# Mutating a minibinder against a Chloroflexota four-helix bundle protein

The surface covered by the binder was a helical face of a four-helix bundle protein from unclassified Chloroflexota, where nonpolar side chains lay among glutamates and arginines. The binder, 86 residues long, met it with its third and fourth helices. All structures and binding effects here were inferred by computation, not observed.

Target sequence, possibly one domain of the protein: MDKGLESLKVWQKAMDFVTYSYKNILPVFPDEEKYALTSQLRRALVSIPANIAEGYGRQYFREGIRFGLIARGSLEEVRTYFYLAVRLGYLTEELCAAAISQSVELRRILNGYLKYLEKQLDSKKEVMCLHEDPELYQIEQDFTLTY

Starting binder: SKKEEEFEKEIAKEAKEVLEEAKKNPKEGEKIIEEGLKKLVEKAKGNSTLLFQLIEILDDFLNDVEDEKIYKAVMKIIELIPKIQS

Folding the sequences together gives this model.
């Protein structure tokens, strides 16, 4: 089994969230927003897995944390656009509730990933040993809530 | 309708009261959230406007909670809402 970016649970969940949003949320925006709000939302969505990937690819725990925090910021930007879309009448309340629930799940997993990286840095590890750290690829649950 | 609007306001008010009580009683907070909010979500079944109001209230509350057990309990309720709608 390859232990690369595609095996990273937080990245997989981010990709699932972006895919969900592309299929279910972006199509409901009116054409007048194509180069405005829709474009802003699309950029913020793609930034989530892209920043996770960048932090992972730099192979330093400090960089993983820095880019993971940027990804979390983009997730909050996406959530803001979801709420705004309801206020503007673009997104139904039912669909928004489902989208927000998806975003909360991703935030939990992302916070767990960040907490794991911070623990590694606190134990004075600097470089991610990507092939020798199976726990990195299994972070899916539960670390967010003490953080 | 007027009755429907009054019902929605009452449920939203009760949700805020449950959250506030849990925050004031950390040792019992998880139980207060699970029992109180689950009942309110069930009462809101079939009412998309109210379920969305509950999501907004719960999501906003997560910004201010520091207690891990209370946070997890609220997360479970948020995850329940889409399952009730479908």
């Amino acid at each position: 089994m390859d232990k690369g970016l595609e095996s990273l649970k937080v990245w997989q969940k981010a990709m699932d969230f972006v895919t969900y949003s592309y299929k279910n949320i972006l199509p409901v925006f009116p054409d007048e927003e194509k180069y405005a709000l829709t474009s802003q939302l699309r950029r913020a969505l793609v930034s989530i897995p892209a920043n996770i990937a960048e932090g992972y690819g730099r192979q330093y725990f400090r960089e993983g944390i820095r880019f993971g925090l940027i990804a979390r910021g983009s997730l909050e930007e996406v959530r803001t656009y979801f709420y705004l879309a309801v206020r503007l009448g673009y997104l139904t309340e039912e669909l928004c509730a489902a989208a927000i629930s998806q975003s909360v799940e991703l935030r939990r997993i992302l916070n767990g990933y960040l907490k794991y990286l911070e623990k590694q840095l606190d134990s004075k590890k600097e470089v991610m040993c990507l092939h020798e750290d199976p726990e990195l690829y299994q972070i899916e649950q539960d670390f967010t809530l003490t953080y | 309708s007027k009755k429907e609007e009054e019902f929605e306001k009452e449920i939203a008010k009760e949700a805020k009261e449950v959250l506030e009580e849990a925050k004031k009683n950390p040792k019992e907070g998880e139980k207060i959230i699970e029992e109180g909010l689950k009942k309110l979500v069930e009462k809101a079944k079939g009412n998309s406007t109210l379920l969305f109001q509950l999501i907004e209230i719960l999501d906003d509350f997560l910004n201010d909670v520091e207690d891990e057990k209370i946070y997890k309990a609220v997360m479970k309720i948020i995850e329940l809402i889409p399952k009730i709608q479908s």

Each step mutated the parent sequence, the best binder up to that point.

## Step 1: phenylalanine 52 to tryptophan

The binder's Phe52, on helix 3, nestled among the target's Tyr83, Val86, Glu93 and Cys96. If tested, the tryptophan variant would be expected to fall behind the parent sequence. It could not be placed reliably on the target, perhaps because the larger ring did not fit.

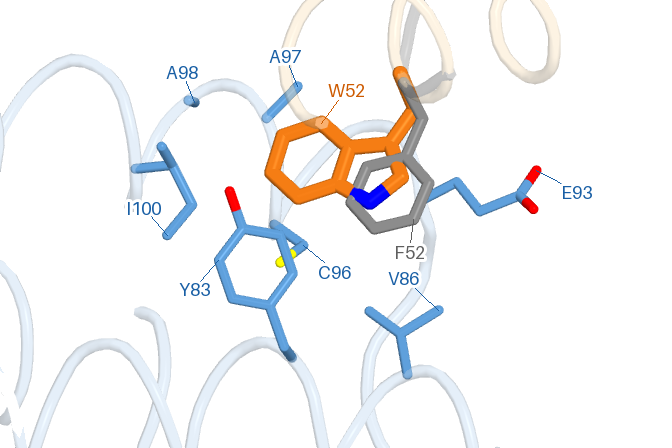
Phenylalanine 52 to tryptophan, overlaid on the parent's pose near target Tyr83, Val86, Glu93 and Cys96, with the old side chain gray, the new orange and target residues blue. Here and below, any dashes link polar atoms that lie close in one sampled model; a bond that most other predictions lack is treated as absent in the text.

## Step 2: glutamate 56 to tyrosine

Glu56, one turn along, rested against the target's Tyr83. Carrying tyrosine, the modelled complex appeared less stable and had no dependable arrangement. A rigid ring may have suited this spot less than a flexible chain.

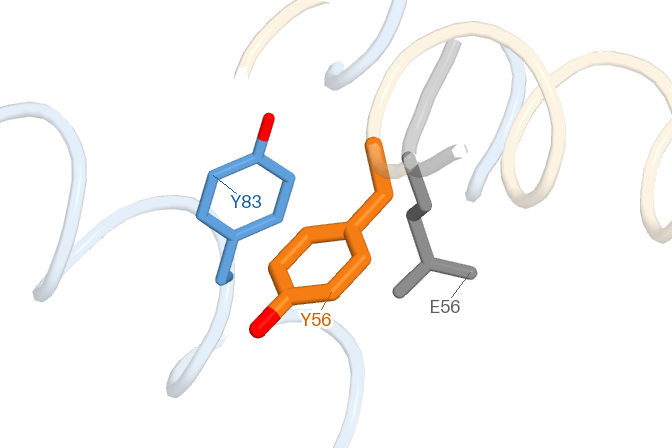
Glutamate 56 to tyrosine beside target Tyr83.

## Step 3: isoleucine 78 to threonine, glutamine 85 to histidine

On helix 4, Ile78 touched the target's Ser101, and Gln85 its Glu94. The pair was predicted to preserve affinity and was not kept. Both replacements retained those partners, suggesting some tolerance, although the binder's Glu79 now approached the like-charged target Glu105.

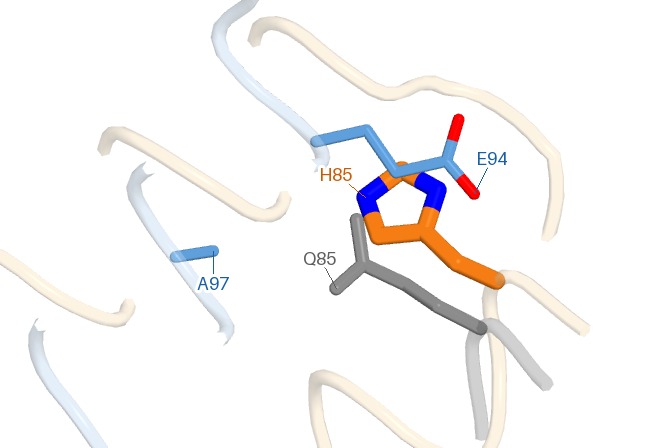
Glutamine 85 to histidine with target Glu94 and Ala97.

## Step 4: phenylalanine 52 to glutamate, asparagine 63 to arginine, proline 82 to alanine

Phe52 occupied its niche, Asn63 grazed the target's Arg107, and Pro82 lay against its Ala98. Relative to the parent sequence, these mutations weakened the predicted association. No trustworthy placement emerged. A carboxylate in a largely nonpolar niche was a plausible cause, but it was not tried alone.

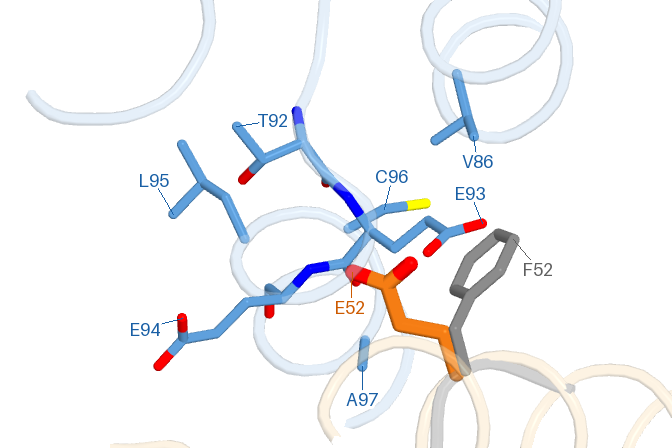
Phenylalanine 52 to glutamate, overlaid on the parent's pose near target Val86, Glu93 and Cys96.

## Step 5: glutamine 85 to methionine

Gln85 had only the target's Glu94 as a partner. Methionine was expected to come out ahead, and this variant became the parent sequence. Met85 reached the target's Glu93, Glu94 and Ala97, probably because a flexible nonpolar chain could cover the alanine and the glutamates' carbon stems. The binder also shifted, its Glu56 and Asp59 losing contact with target Tyr83.

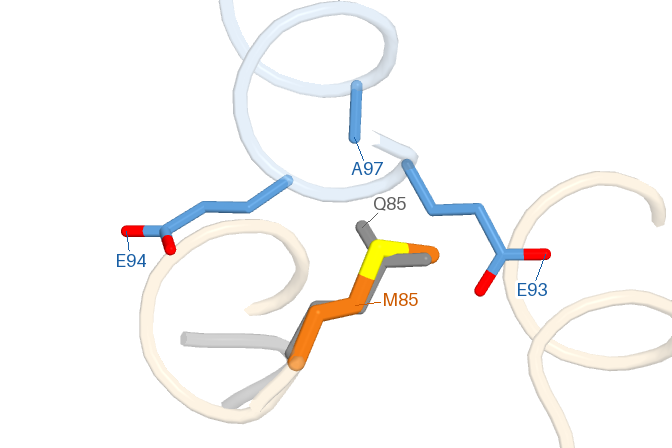
Glutamine 85 to methionine in the new pose, with target Glu93, Glu94 and Ala97.

## Step 6: threonine 49 to serine, tyrosine 71 to phenylalanine

Thr49 by now had no steady partner. Tyr71, on helix 4, touched the target's Arg108, Gln141 and Phe143, hydrogen-bonding to Gln141. With both mutations the modelled complex appeared more stable, and both were kept. Ser49 brushed the target's Glu93, while Phe71 retained only Arg108. The binder shifted again, returning Phe52, Ile55 and Glu56 to target Val86, Ile100 and Tyr83, respectively. This reseating may have mattered more than either side chain.

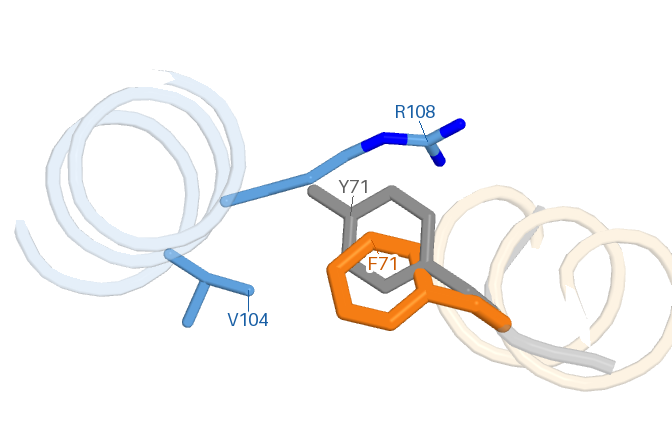
Tyrosine 71 to phenylalanine in the new pose, with target Val104 and Arg108.

## Step 7: isoleucine 55 to methionine

Ile55, on helix 3, covered the target's Ala97 and Ile100. Methionine was predicted to enhance affinity and was carried forward. It kept both partners and added target Tyr83, so the longer, unbranched chain probably filled this nonpolar patch better.

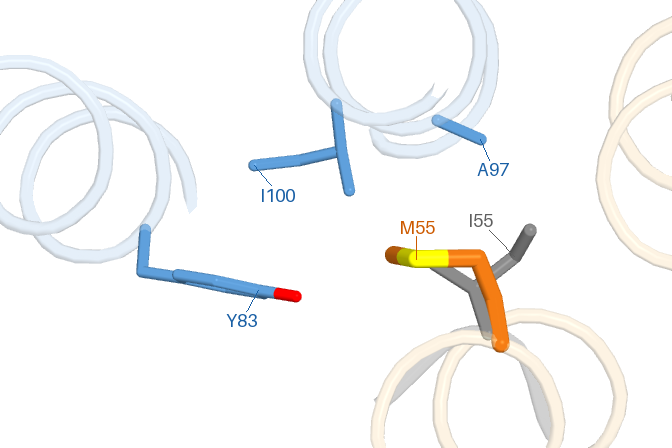
Isoleucine 55 to methionine with target Tyr83, Ala97 and Ile100.

## Step 8: glutamate 56 to lysine, glutamate 68 to aspartate

Glu56 leaned on the target's Tyr83, and Glu68, on helix 4, formed a salt bridge with its Arg108. Together the mutations strengthened the computed association and entered the parent sequence. Lys56 and Asp68 made the same contacts as their predecessors, leaving the gain unexplained.

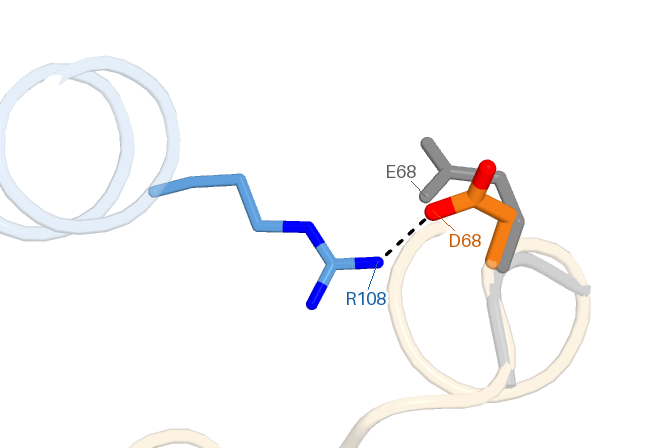
Glutamate 68 to aspartate beside target Arg108.

## Step 9: lysine 3 to glutamate, glutamate 79 to glutamine

Lys3, on helix 1, had no steady target contact, and Glu79 skimmed the target's Ser101. The variant was expected to come out level, so the parent sequence stayed. Glu3 found no partner, and Gln79 hydrogen-bonded to target Glu105 without evident benefit.

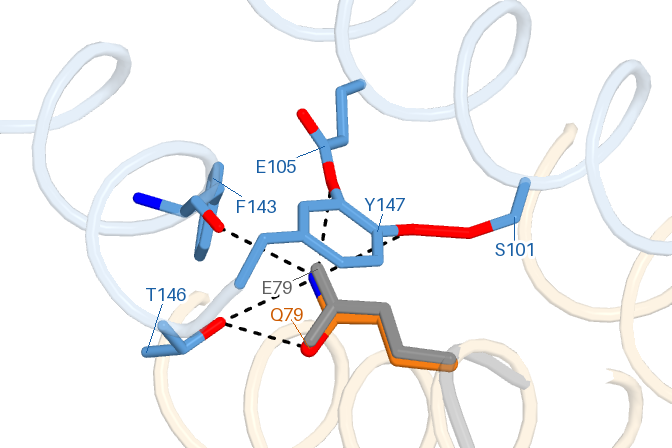
Glutamate 79 to glutamine in the new pose, with target Ser101 and Glu105.

## Step 10: glutamate 79 to glutamine

Glu79, lightly touching the target's Ser101, was now mutated alone. The modelled complex appeared as stable as before, and the mutation was set aside. Gln79 merely brushed target Ser101 and Glu105, suggesting a peripheral position.

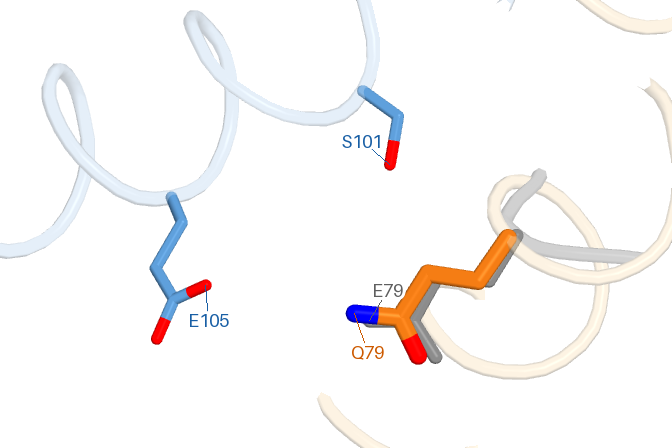
Glutamate 79 to glutamine with target Ser101 and Glu105.

## Step 11: lysine 56 to methionine, methionine 85 to leucine

Lys56 lay along the target's Tyr83, and Met85 against its Glu93 and Glu94. The pair was predicted to preserve affinity and was not adopted. Both new residues kept those partners, and the binder's Ser86 reached target Glu94. Aliphatic chains seemed sufficient at both sites.

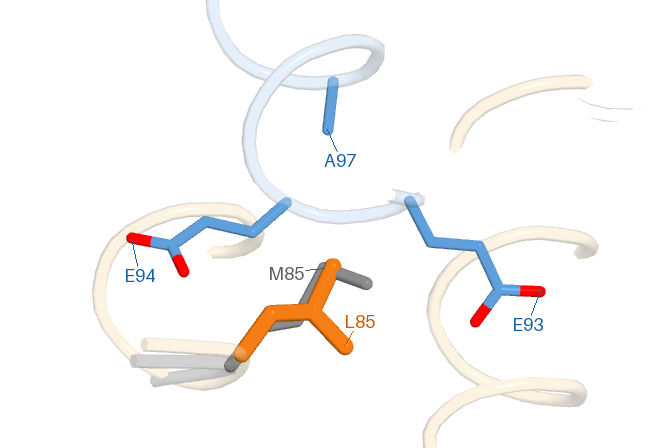
Methionine 85 to leucine with target Glu93, Glu94 and Ala97.

## Step 12: methionine 55 to arginine, leucine 62 to tyrosine

Met55 spanned the target's Tyr83, Ala97 and Ile100, while Leu62, also on helix 3, grazed its Val104 and Arg107. The mutations greatly weakened the predicted association, leaving no credible bound model. Burying a charge in the nonpolar patch was probably costly, though the bulky tyrosine could also have contributed.

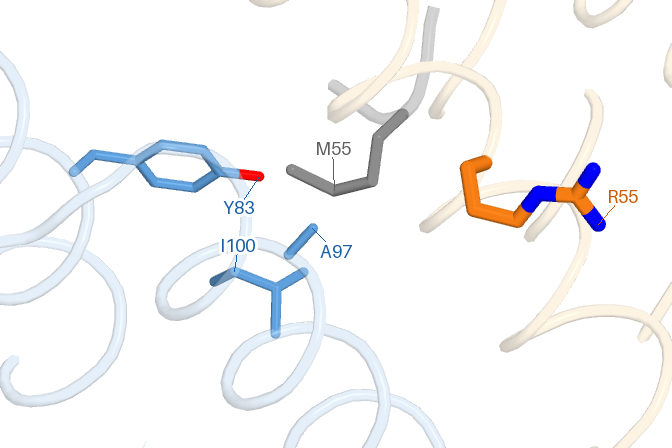
Methionine 55 to arginine, overlaid on the parent's pose near target Tyr83, Ala97 and Ile100.

## Step 13: serine 48 to lysine, glutamate 79 to glutamine, proline 82 to alanine

Ser48, on helix 3, hydrogen-bonded to the target's Glu93, Glu79 skimmed its Ser101, and Pro82 covered its Ala97 and Ala98. This variant was expected to come out ahead and became the parent sequence.

Lys48 formed a salt bridge with target Glu94, Ala82 retained Ala97, and Gln79 remained marginal. Target Arg107 exchanged its contacts with the binder's Asp59 for contacts with Asn63 and Phe71. Since Gln79 alone had changed little, the new charge pair or alanine's better fit to a helix were likelier explanations, though neither was isolated.

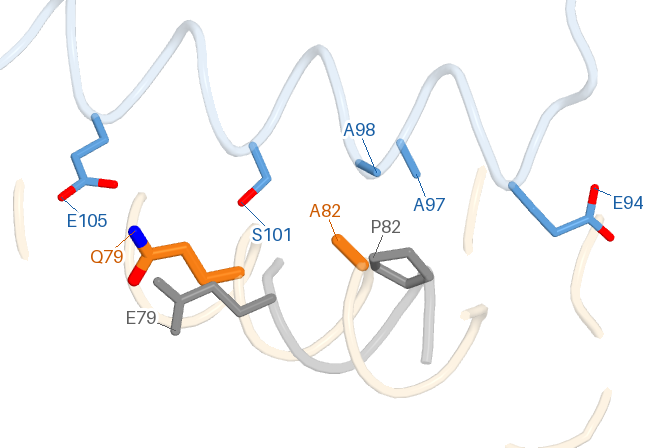
Proline 82 to alanine and glutamate 79 to glutamine, with target Ala97, Ala98, Ser101 and Glu105.

## Step 14: phenylalanine 52 to aspartate, aspartate 68 to isoleucine, phenylalanine 71 to tyrosine

Phe52 filled its niche, Asp68 paired with the target's Arg108, and Phe71 touched its Val104, Arg107 and Arg108. Carrying these mutations, the modelled complex appeared far less stable, and its geometry was uncertain. Putting a charge in the niche and removing a salt bridge could both have hurt.

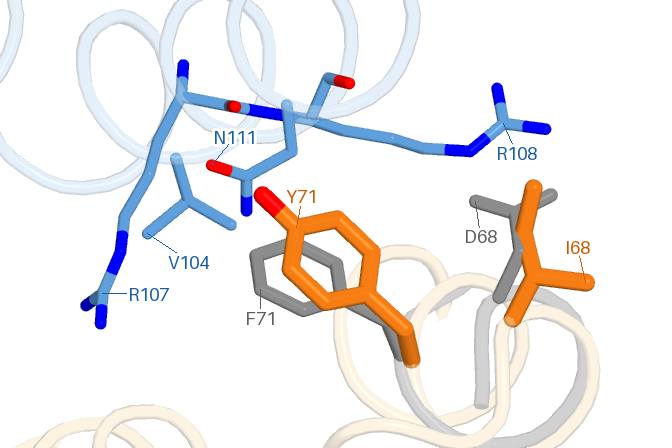
Phenylalanine 71 to tyrosine and aspartate 68 to isoleucine, overlaid on the parent's pose near target Val104, Arg107 and Arg108.

## Step 15: aspartate 59 to valine, asparagine 63 to aspartate

On helix 3, Asp59 formed a salt bridge with the target's Arg79 and a hydrogen bond with its Tyr83, while Asn63 hydrogen-bonded to its Arg107. The pair was predicted to lower affinity sharply. Val59 touched target Ile100 and Val104. Asp63 paired with both arginines but approached the like-charged target Glu76, and the binder's Met55 lost Tyr83. The new salt bridges apparently could not replace the original arrangement.

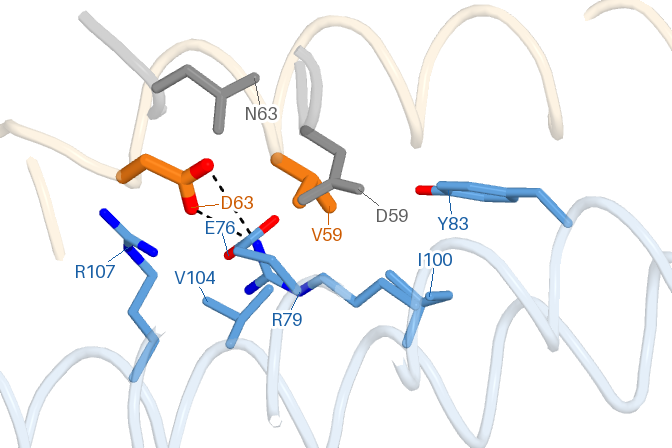
Aspartate 59 to valine and asparagine 63 to aspartate, with target Glu76, Arg79, Tyr83 and Arg107.

## Step 16: aspartate 59 to glutamate

Asp59 linked the target's Arg79 and Tyr83. Relative to the parent sequence, glutamate greatly weakened the computed association. Glu59 kept both links and added target Ile100 and Arg107, yet the binder's Met55 again lost Tyr83. Aspartate may have supplied the charge at a length that left neighbouring packing intact. More contacts did not mean a better design.

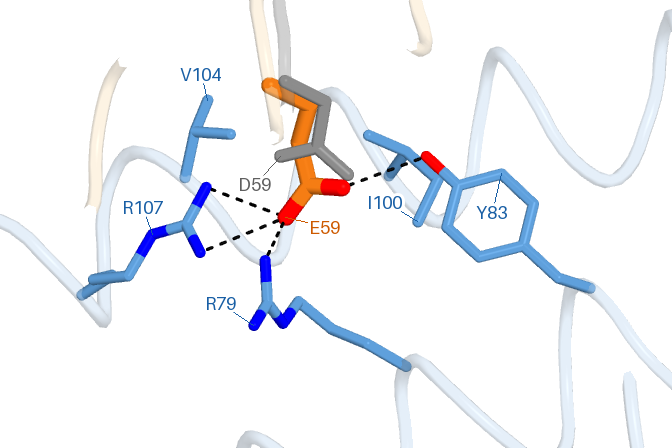
Aspartate 59 to glutamate with target Arg79, Tyr83, Ile100 and Arg107.

## Step 17: asparagine 63 to serine, isoleucine 78 to glycine

Asn63 hydrogen-bonded to the target's Arg107, and Ile78 rested on its Ser101. This variant was expected to fall far behind the parent sequence. Ser63 scarcely reached Arg107, Gly78 had no steady partner, and the binder's Phe71 and Lys72 lost contact with target Arg107 and Arg108, respectively. Glycine may also have loosened helix 4, but the effects could not be separated.

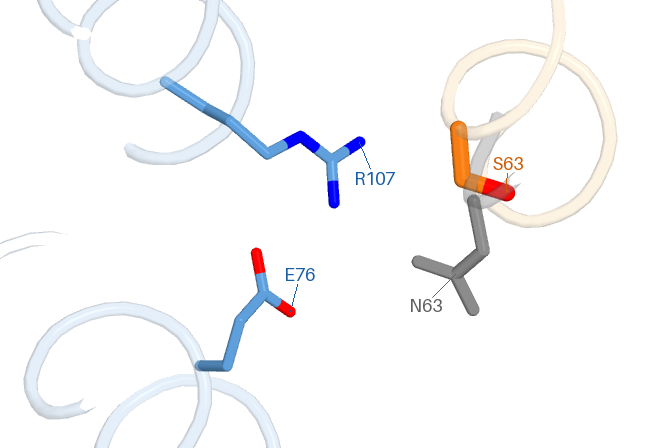
Asparagine 63 to serine with target Glu76 and Arg107.

## The resulting design

The best design came from step 13 and retained the mutations of steps 5 through 8. Its interface was modelled with confidence, and it was predicted to bind far better than the starting binder.

Final sequence: SKKEEEFEKEIAKEAKEVLEEAKKNPKEGEKIIEEGLKKLVEKAKGNKSLLFQLMKILDDFLNDVEDDKIFKAVMKIIQLIAKIMS

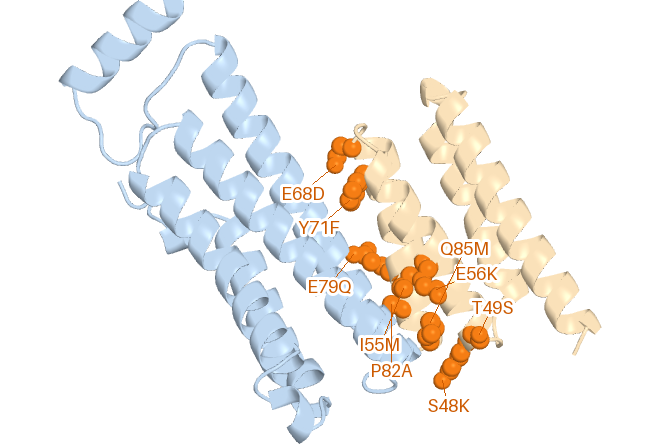
The final complex, with the target pale blue, the binder pale orange and side chains that differ from the start as orange spheres.

## What this target wants from a binder

The predictions favored a nonpolar centre on binder helix 3: phenylalanine at 52 among the target's Tyr83, Val86, Glu93 and Cys96, and methionine at 55 across its Tyr83, Ala97 and Ile100. Beside them, aspartate at 59 suited target Arg79 and Tyr83, and a flexible chain at 56 suited Tyr83. On helix 4, methionine, or perhaps leucine, at 85 fitted against target Glu93 and Glu94.

With less certainty, because they were only changed in combination, the predictions also favored the binder's Lys48 facing target Glu94, Asn63 facing Arg107, Asp68 and Phe71 facing Arg108, Ile78 facing Ser101, and Ala82 facing Ala97.

They argued against tryptophan at binder position 52, tyrosine at 56 and even the conservative glutamate at 59. Variants with a charge at 52 or 55, valine at 59 or glycine at 78 also fared poorly in the models, though always alongside other mutations.